Substitutions in a minibinder for centriolar satellite-associated tubulin polyglutamylase complex regulator 1

Target sequence: MCTKMNPDRFNPTLSVDEYLAETNVLFYLNDAVTQLLEHKEEYTQFGIVRYFAEYFSSVKNGNHVLFREFGYIKATAHNRASFIRVLWRCFRQIGKNGDLLAMLEYSSLLQLLCPDFPVEMVQHAARSDLA

Starting binder, 79 residues: DLRALRPRLKRIIRDLRDDDDDDDDDKSERIMTILIPAIAEFFREQRARRAASGDDDDDLFSISERDMMRRLFDFWLLQ

Predicted starting complex, target first:
Amino acid sequence: MCTKMNPDRFNPTLSVDEYLAETNVLFYLNDAVTQLLEHKEEYTQFGIVRYFAEYFSSVKNGNHVLFREFGYIKATAHNRASFIRVLWRCFRQIGKNGDLLAMLEYSSLLQLLCPDFPVEMVQHAARSDLA
Amino acid sequence: DLRALRPRLKRIIRDLRDDDDDDDDDKSERIMTILIPAIAEFFREQRARRAASGDDDDDLFSISERDMMRRLFDFWLLQ
């Protein structure tokens, strides 16, 4: 059995089911294996141990969401927060000196980072008709 | 072209992963500190190109990054 469990990082008052739901560890392990198998040519030169260490380090630091599909990005609260932080850092750098950014620039960055990002969410957020 | 940029950025990430670095946390932050300015420079170059060509009749809605992020945060993360 090759399921990752790390009890030393756990809140000891949580049940197993609560821990799994809160941490999403099975979600990330499944994704790590899927990415390894889909892109094994890119990862085999590193060895499997290093690959998994780098994968989970990227999850910890929040750069695992780069160039991923929208379904992955929205799947966990950590993924959504990580993506927002990456967007924030990019937008701040582009808008350095206080420049305003056009909607096309916001849409282009979102499509660069997430090619299937729903355009409707950008348009909705940009409208000042929120009630 | 935006579609040409994405493969180049993925290659930069791959090259940084190939470096023999003894700290995975520092490697992840180094990727971000290289990647984000590269993305921002591309968008600044596109903006400068539009301004130089005189094609600035694109009077699209513009807002600050802080306001856009606040709206995305309120709309998306609270879903």

The site on this regulator protein is mostly helical, with a short strand at target residues 99 to 102. The binder meets it with three helices and a strand of its own. All structures and binding effects here come from computation rather than experiment. Each candidate alters the template, the best design so far. Substituted residues always belong to the binder, and target residues are identified as such.

1. What does valine in place of Phe75, in helix 3, do? Predicted binding is essentially unchanged, so the template stays. The ring lies against target Met121 and His124, which valine hardly reaches, suggesting that this packing contributes little.

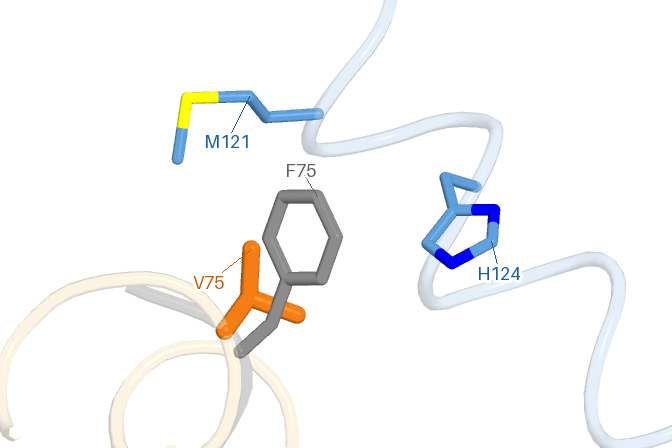
Valine in place of Phe75 near target Met121 and His124, with the old side chain gray, the new one orange and target residues blue. Only one of the repeated predictions is pictured each time, with dashes for its possible hydrogen bonds; the text goes by what most predictions agree on, which may be fewer bonds.

2. What about lysine in place of Phe73, also in helix 3? Predicted binding is improved, and this candidate becomes the template. Neither residue contacts the target steadily, so any effect is probably indirect. Elsewhere, binder Glu65 gains a hydrogen bond to target Trp88, while two to target Tyr106 disappear.

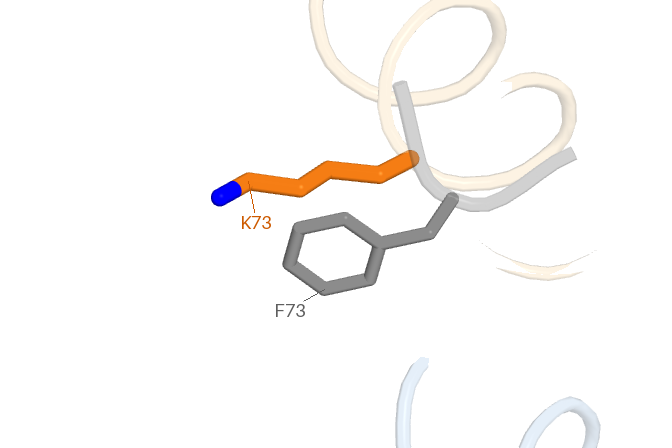
Lysine in place of Phe73, with no target residue near enough to draw.

3. How does isoleucine in place of the strand's Phe61 fare with valine in place of Phe75? The candidate is predicted to bind more tightly, and both substitutions are carried forward. Ile61 keeps the backbone hydrogen bond to target Met103 and the packing against target Leu130, but stops packing on Met103. Val75, like the ring here, touches target Phe70 and Met121. Branched isoleucine suits strands and may be responsible, but it is not tested alone.

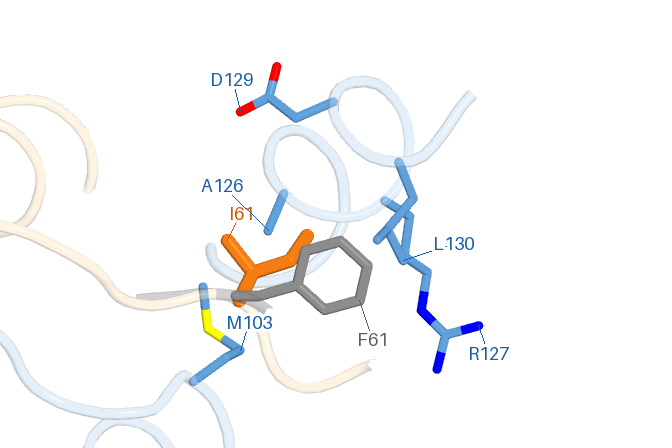
Isoleucine in place of Phe61 beside target Met103, Ala126 and Leu130.

4. What follows from glutamate in place of Ala40, in helix 2, and alanine in place of Ile61? Predicted binding is greatly reduced, and the template is kept. No reliable bound arrangement emerges, so new contacts cannot be read. Glutamate may crowd target Gln93, where Ala40 fits, or alanine may be too short to reach target Leu130.

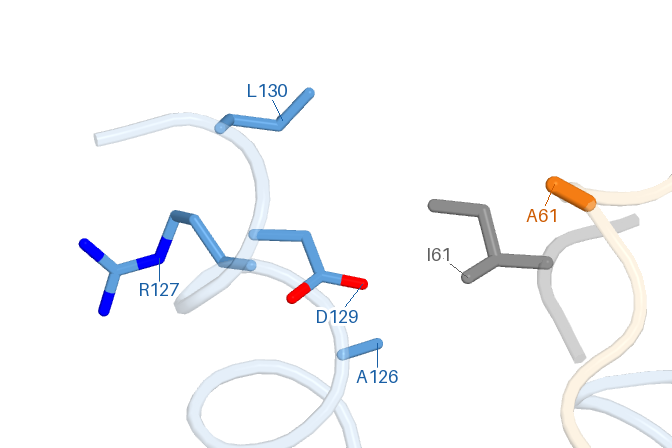
Alanine in place of Ile61 near target Ala126 and Leu130.

5. How does the strand respond to alanine in place of Leu60 and glutamate in place of Ile61? The modelled interface deteriorates, and neither is kept. Ala60 only grazes target Ala102, where leucine packs. Glu61 preserves the backbone bond to target Met103 but loses target Leu130. Lost nonpolar contact at either position could be the cause.

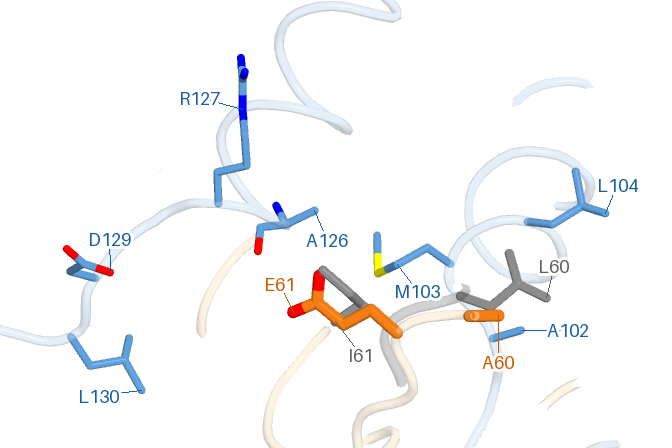
Glutamate in place of Ile61 and alanine in place of Leu60, near target Ala102, Met103 and Leu130.

6. What happens with glutamine in place of Asp18, in helix 1, and asparagine in place of Lys27, in helix 2? The pair is predicted to be harmless but no help, and the template stands. Asp18 scarcely touches target Arg50, and neither new residue makes steady contact. Removing Lys27 costs a salt bridge to target Glu54 but also ends a like-charge approach to target Arg50, so the effects may cancel.

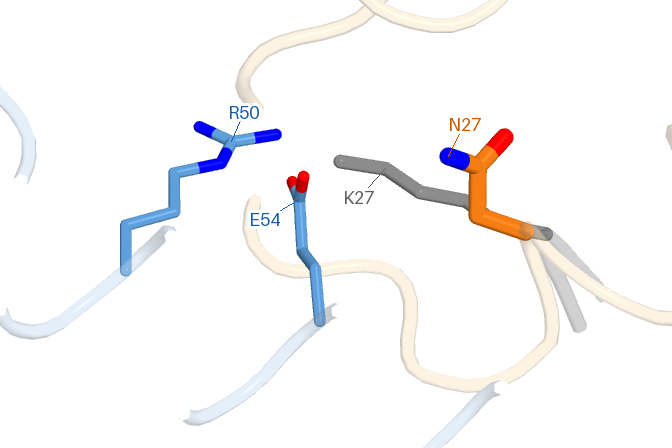
Asparagine in place of Lys27 near target Arg50 and Glu54.

7. What of leucine in place of Asp18 with arginine in place of Asp74, in helix 3? Predicted binding is greatly improved, making this the template. Unlike aspartate, Leu18 packs against target Phe46, and its backbone hydrogen-bonds to target Arg50. Binder Arg17 also reaches that ring, and Ile61 switches its backbone partner from target Met103 to Leu101. Position 74 has no steady contact either way. Covering an aromatic ring with leucine is a plausible gain, though removing two negative charges could also matter.

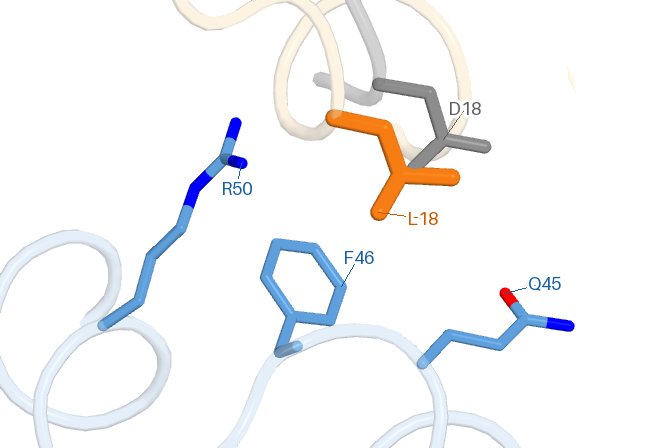
Leucine in place of Asp18 beside target Gln45, Phe46 and Arg50.

8. What comes of glutamate in place of Ile36, in helix 2, and alanine in place of Trp76, in helix 3? The candidate is predicted to bind far more weakly and is dropped. Glu36 gains a salt bridge to target Arg89 but loses target Cys90. Tryptophan spans target Phe70, Ile73, Lys74, Arg80, Phe83 and Ile84, whereas alanine merely brushes target Met121, and the binder shifts. Emptying that broad patch probably hurts, though both substitutions may contribute.

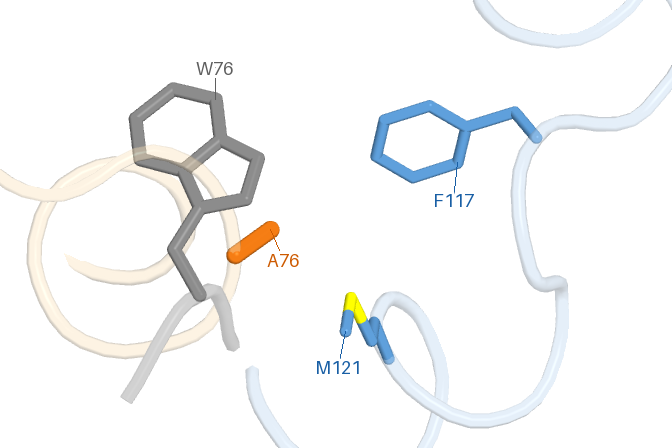
Alanine in place of Trp76 near target Phe117 and Met121, with the old binder laid onto the new pose.

9. How does glutamine in place of Met32, in helix 2, fare? It is predicted to be harmful, so methionine stays. Methionine packs against target Asn63 and Val86, while glutamine hydrogen-bonds to target Asn63, Arg89 and the Asn61 backbone. Polar groups must shed water to form such bonds, which apparently fail to repay the lost packing.

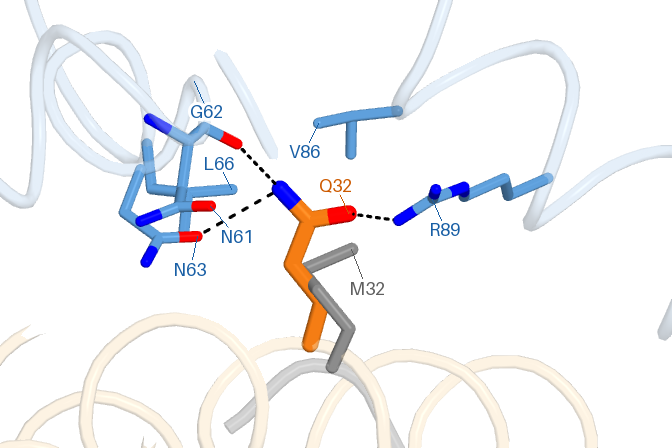
Glutamine in place of Met32 among target Asn61, Asn63, Val86 and Arg89.

10. What if glutamate in place of Ile36 accompanies proline in place of Glu65, at the start of helix 3? The modelled interface deteriorates sharply, and the template remains. Glu36 again trades target Cys90 for a salt bridge to target Arg89. Position 65 leaves target Trp88 for Phe91 and Leu101. This pairing cannot show which change matters more.

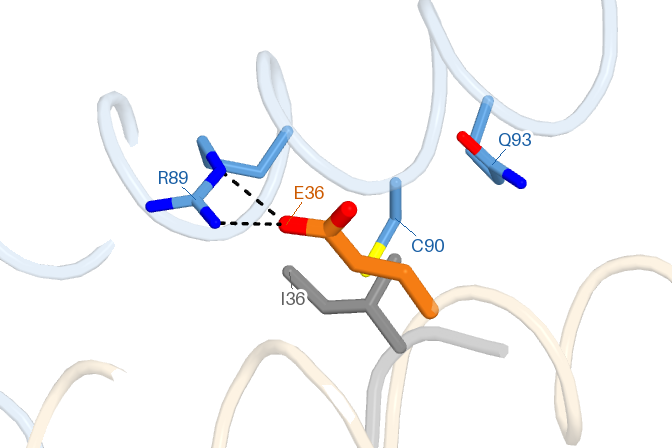
Glutamate in place of Ile36 beside target Arg89, Cys90 and Gln93.

11. And glutamine in place of Met32 with proline in place of Glu65? Predicted binding is greatly reduced, so both are discarded. Gln32 again swaps packing for hydrogen bonds to target Asn63 and Arg89, and Pro65 again abandons target Trp88. The loss exceeds that with glutamine alone, implicating proline too.

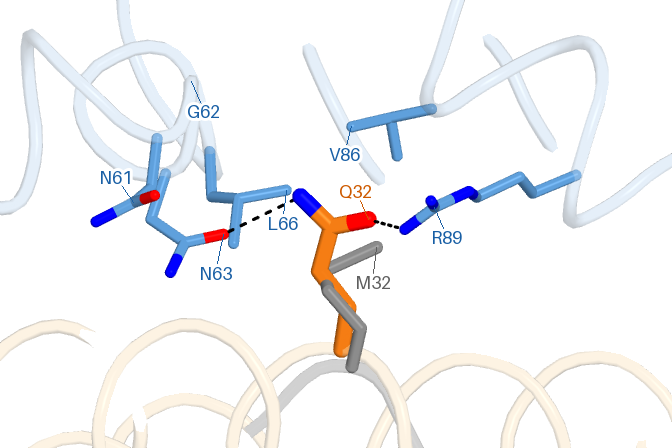
Glutamine in place of Met32 near target Asn63, Val86 and Arg89.

12. What is the effect of lysine in place of Arg50, in helix 2, with isoleucine in place of Val75? Together they are predicted to be very harmful, and neither is kept. The binder's arginine packs on target Leu104 and forms a salt bridge with target Glu105, but lysine only skims Leu104. Ile75 exchanges target His124 and Ala125 for Val122. Since position 75 has already tolerated a size change, the lost bridge is the likelier cause, though unproven.

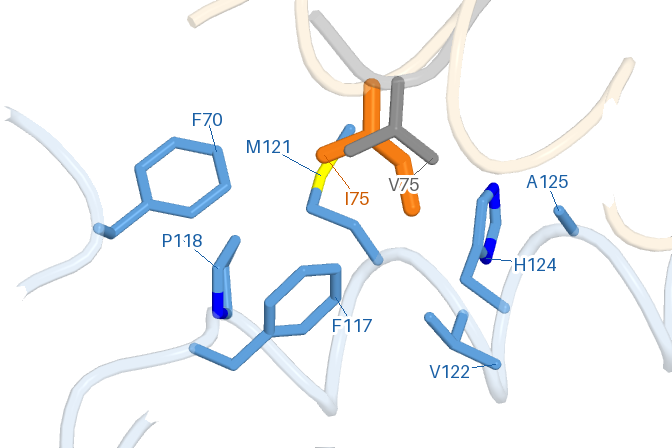
Isoleucine in place of Val75 among target Phe70, Phe117, Met121 and Val122.

13. What does isoleucine in place of Met69, in helix 3, do? Predicted binding is about the same, and the template keeps methionine. Both pack against target Ile84, which seems to accept either nonpolar shape.

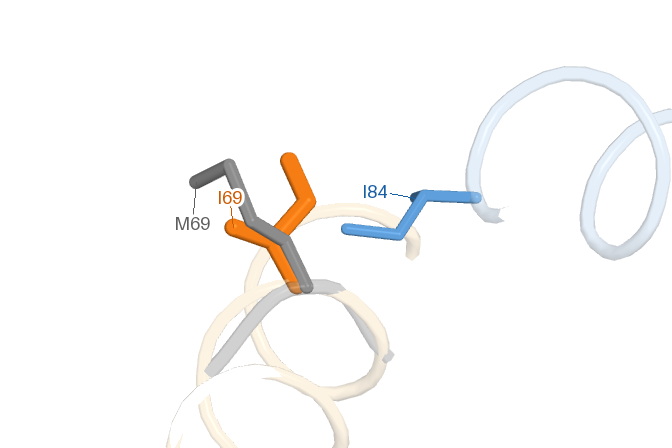
Isoleucine in place of Met69 beside target Ile84.

14. How does proline in place of Glu65 fare alone? This candidate is predicted to bind much more weakly and is set aside. Proline moves from target Trp88 to Phe91 and Leu101, the binder shifts, and distant Arg17 loses target Phe46. Its rigid ring may reposition helix 3. Proline alone could therefore account for candidate 10, leaving the cost of Glu36 uncertain.

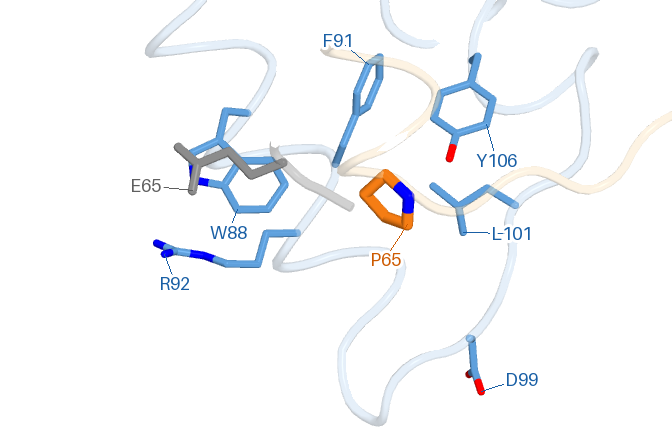
Proline in place of Glu65 near target Trp88, Phe91 and Leu101, with the old binder laid onto the new pose.

15. What about arginine in place of Leu2, in helix 1, and glutamine in place of Glu65? Predicted binding is greatly reduced, and the template holds. Leucine packs on target Ser108 and Leu112. Arginine hydrogen-bonds to Ser108 and still touches Leu112, but binder Arg6 and Leu9 lose contacts with that leucine. Gln65 hardly meets target Trp88. Either a charge beside a nonpolar patch or the loosened tryptophan contact might be to blame.

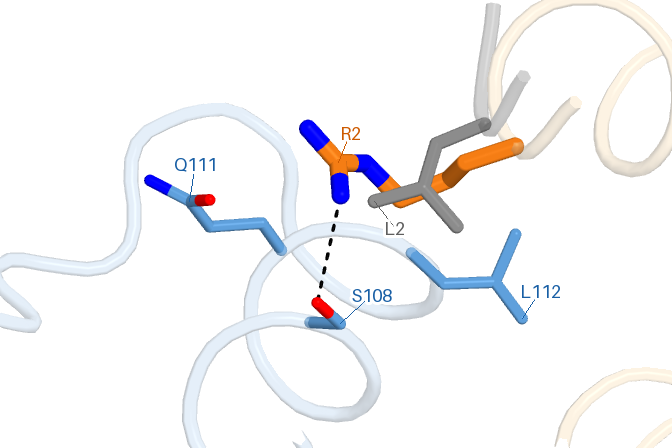
Arginine in place of Leu2 beside target Ser108, Gln111 and Leu112.

16. What does leucine in place of Ser62 do in the strand? The modelled interface deteriorates, so serine is retained. Serine barely reaches target Asp99 and Leu100, while leucine packs on target Leu100 and Ala102. However, the strand pairing rearranges and binder Arg50 stops packing on target Glu105, which may outweigh the added contact.

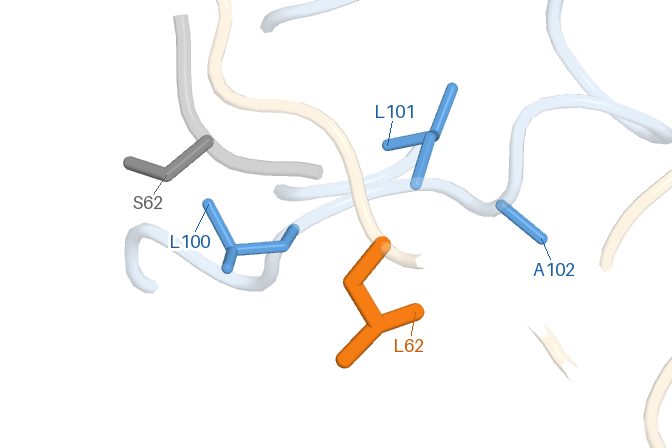
Leucine in place of Ser62 near target Leu100, Leu101 and Ala102, with the old binder laid onto the new pose.

17. How does helix 1 respond to histidine in place of Arg6 and valine in place of Leu18? The pair is predicted to be severely harmful and is not kept. The model finds no trustworthy placement for the binder. In the template, Arg6 lies along target Phe67, Leu112 and Pro115 and hydrogen-bonds to the backbone of target Gln111 and Leu112, while Leu18 covers target Phe46. Either shorter replacement may lack the necessary reach.

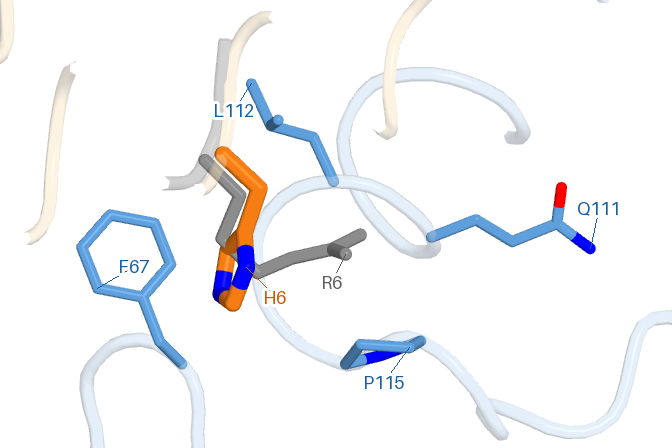
Histidine in place of Arg6 near target Phe67, Gln111, Leu112 and Pro115.

18. What results from phenylalanine in place of both Leu35, in helix 2, and Leu72, in helix 3? Predicted binding is reduced, and both leucines stay. Phe35 adds target Phe67 and Leu113 to the existing Leu66 contact. Phe72 adds target Leu87 and Ala125 to Phe83, Ile84 and Phe117. Binder Trp76, however, loses target Phe83, so the rings may crowd surfaces that are already filled.

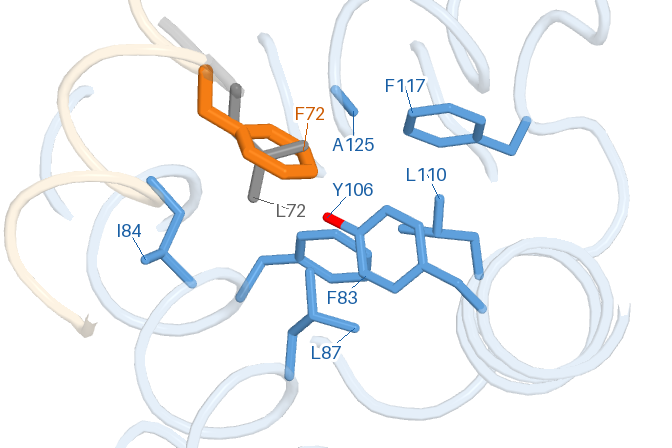
Phenylalanine in place of Leu72 among target Phe83, Ile84, Leu87 and Phe117.

19. What of tyrosine in place of Arg14, in helix 1, with methionine in place of Phe43, in helix 2? The modelled interface deteriorates greatly, and the template is unchanged. Tyrosine packs on target Glu42, Tyr43 and Phe46 and hydrogen-bonds to target Gln45, where arginine makes little contact. Methionine keeps the ring's contacts with target Ile94, Ser108 and Leu109 but loses Glu105. These modest changes do not readily explain so large a loss.

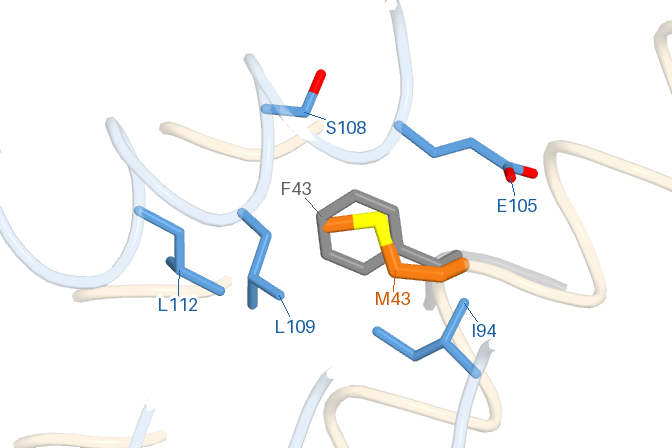
Methionine in place of Phe43 among target Ile94, Glu105, Ser108 and Leu109.

The best design is candidate 7, which carries Leu18, Ile61, Lys73, Arg74 and Val75. It has a confidently modelled interface and is predicted to bind far more tightly than the starting binder.

Final sequence: DLRALRPRLKRIIRDLRLDDDDDDDDKSERIMTILIPAIAEFFREQRARRAASGDDDDDLISISERDMMRRLKRVWLLQ

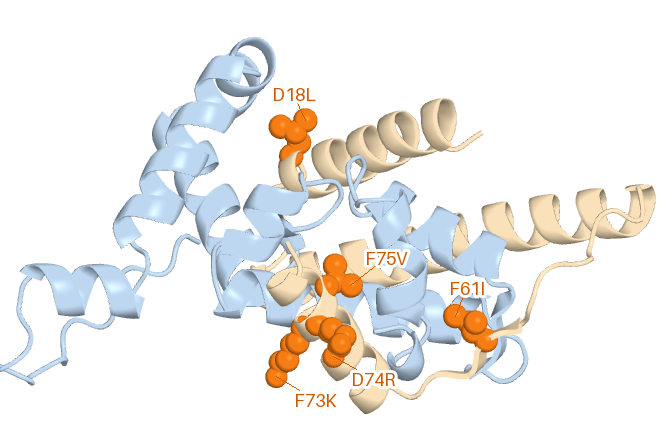
The whole final complex, with the target pale blue, the binder pale orange and side chains that differ from the start as orange spheres.

The predictions favor well-fitted nonpolar side chains along all three binder helices: Leu18 against target Phe46, Leu2 against target Leu112, Met32 against target Val86, Ile36 against target Cys90, Phe43 against target Leu109, and Leu72 and Trp76 around target Phe83 and Ile84. In the strand, they favor Leu60, Ile61 and a small residue at 62. They also favor keeping binder Arg6 near the target's Leu112 backbone, binder Arg50 at target Glu105 and binder Glu65 at target Trp88. Positively charged residues at 73 and 74 accompany predicted gains without steady contact, and positions 69 and 75 allow some nonpolar variation. Many of these preferences rest on paired substitutions and remain tentative.

The clearest things to avoid, each predicted to be harmful alone, are proline at 65, glutamine at 32 and leucine at 62. Rings at 35 and 72 together are also disfavored. Extra hydrogen bonds or added bulk are not predicted to help when they displace packing that already fits.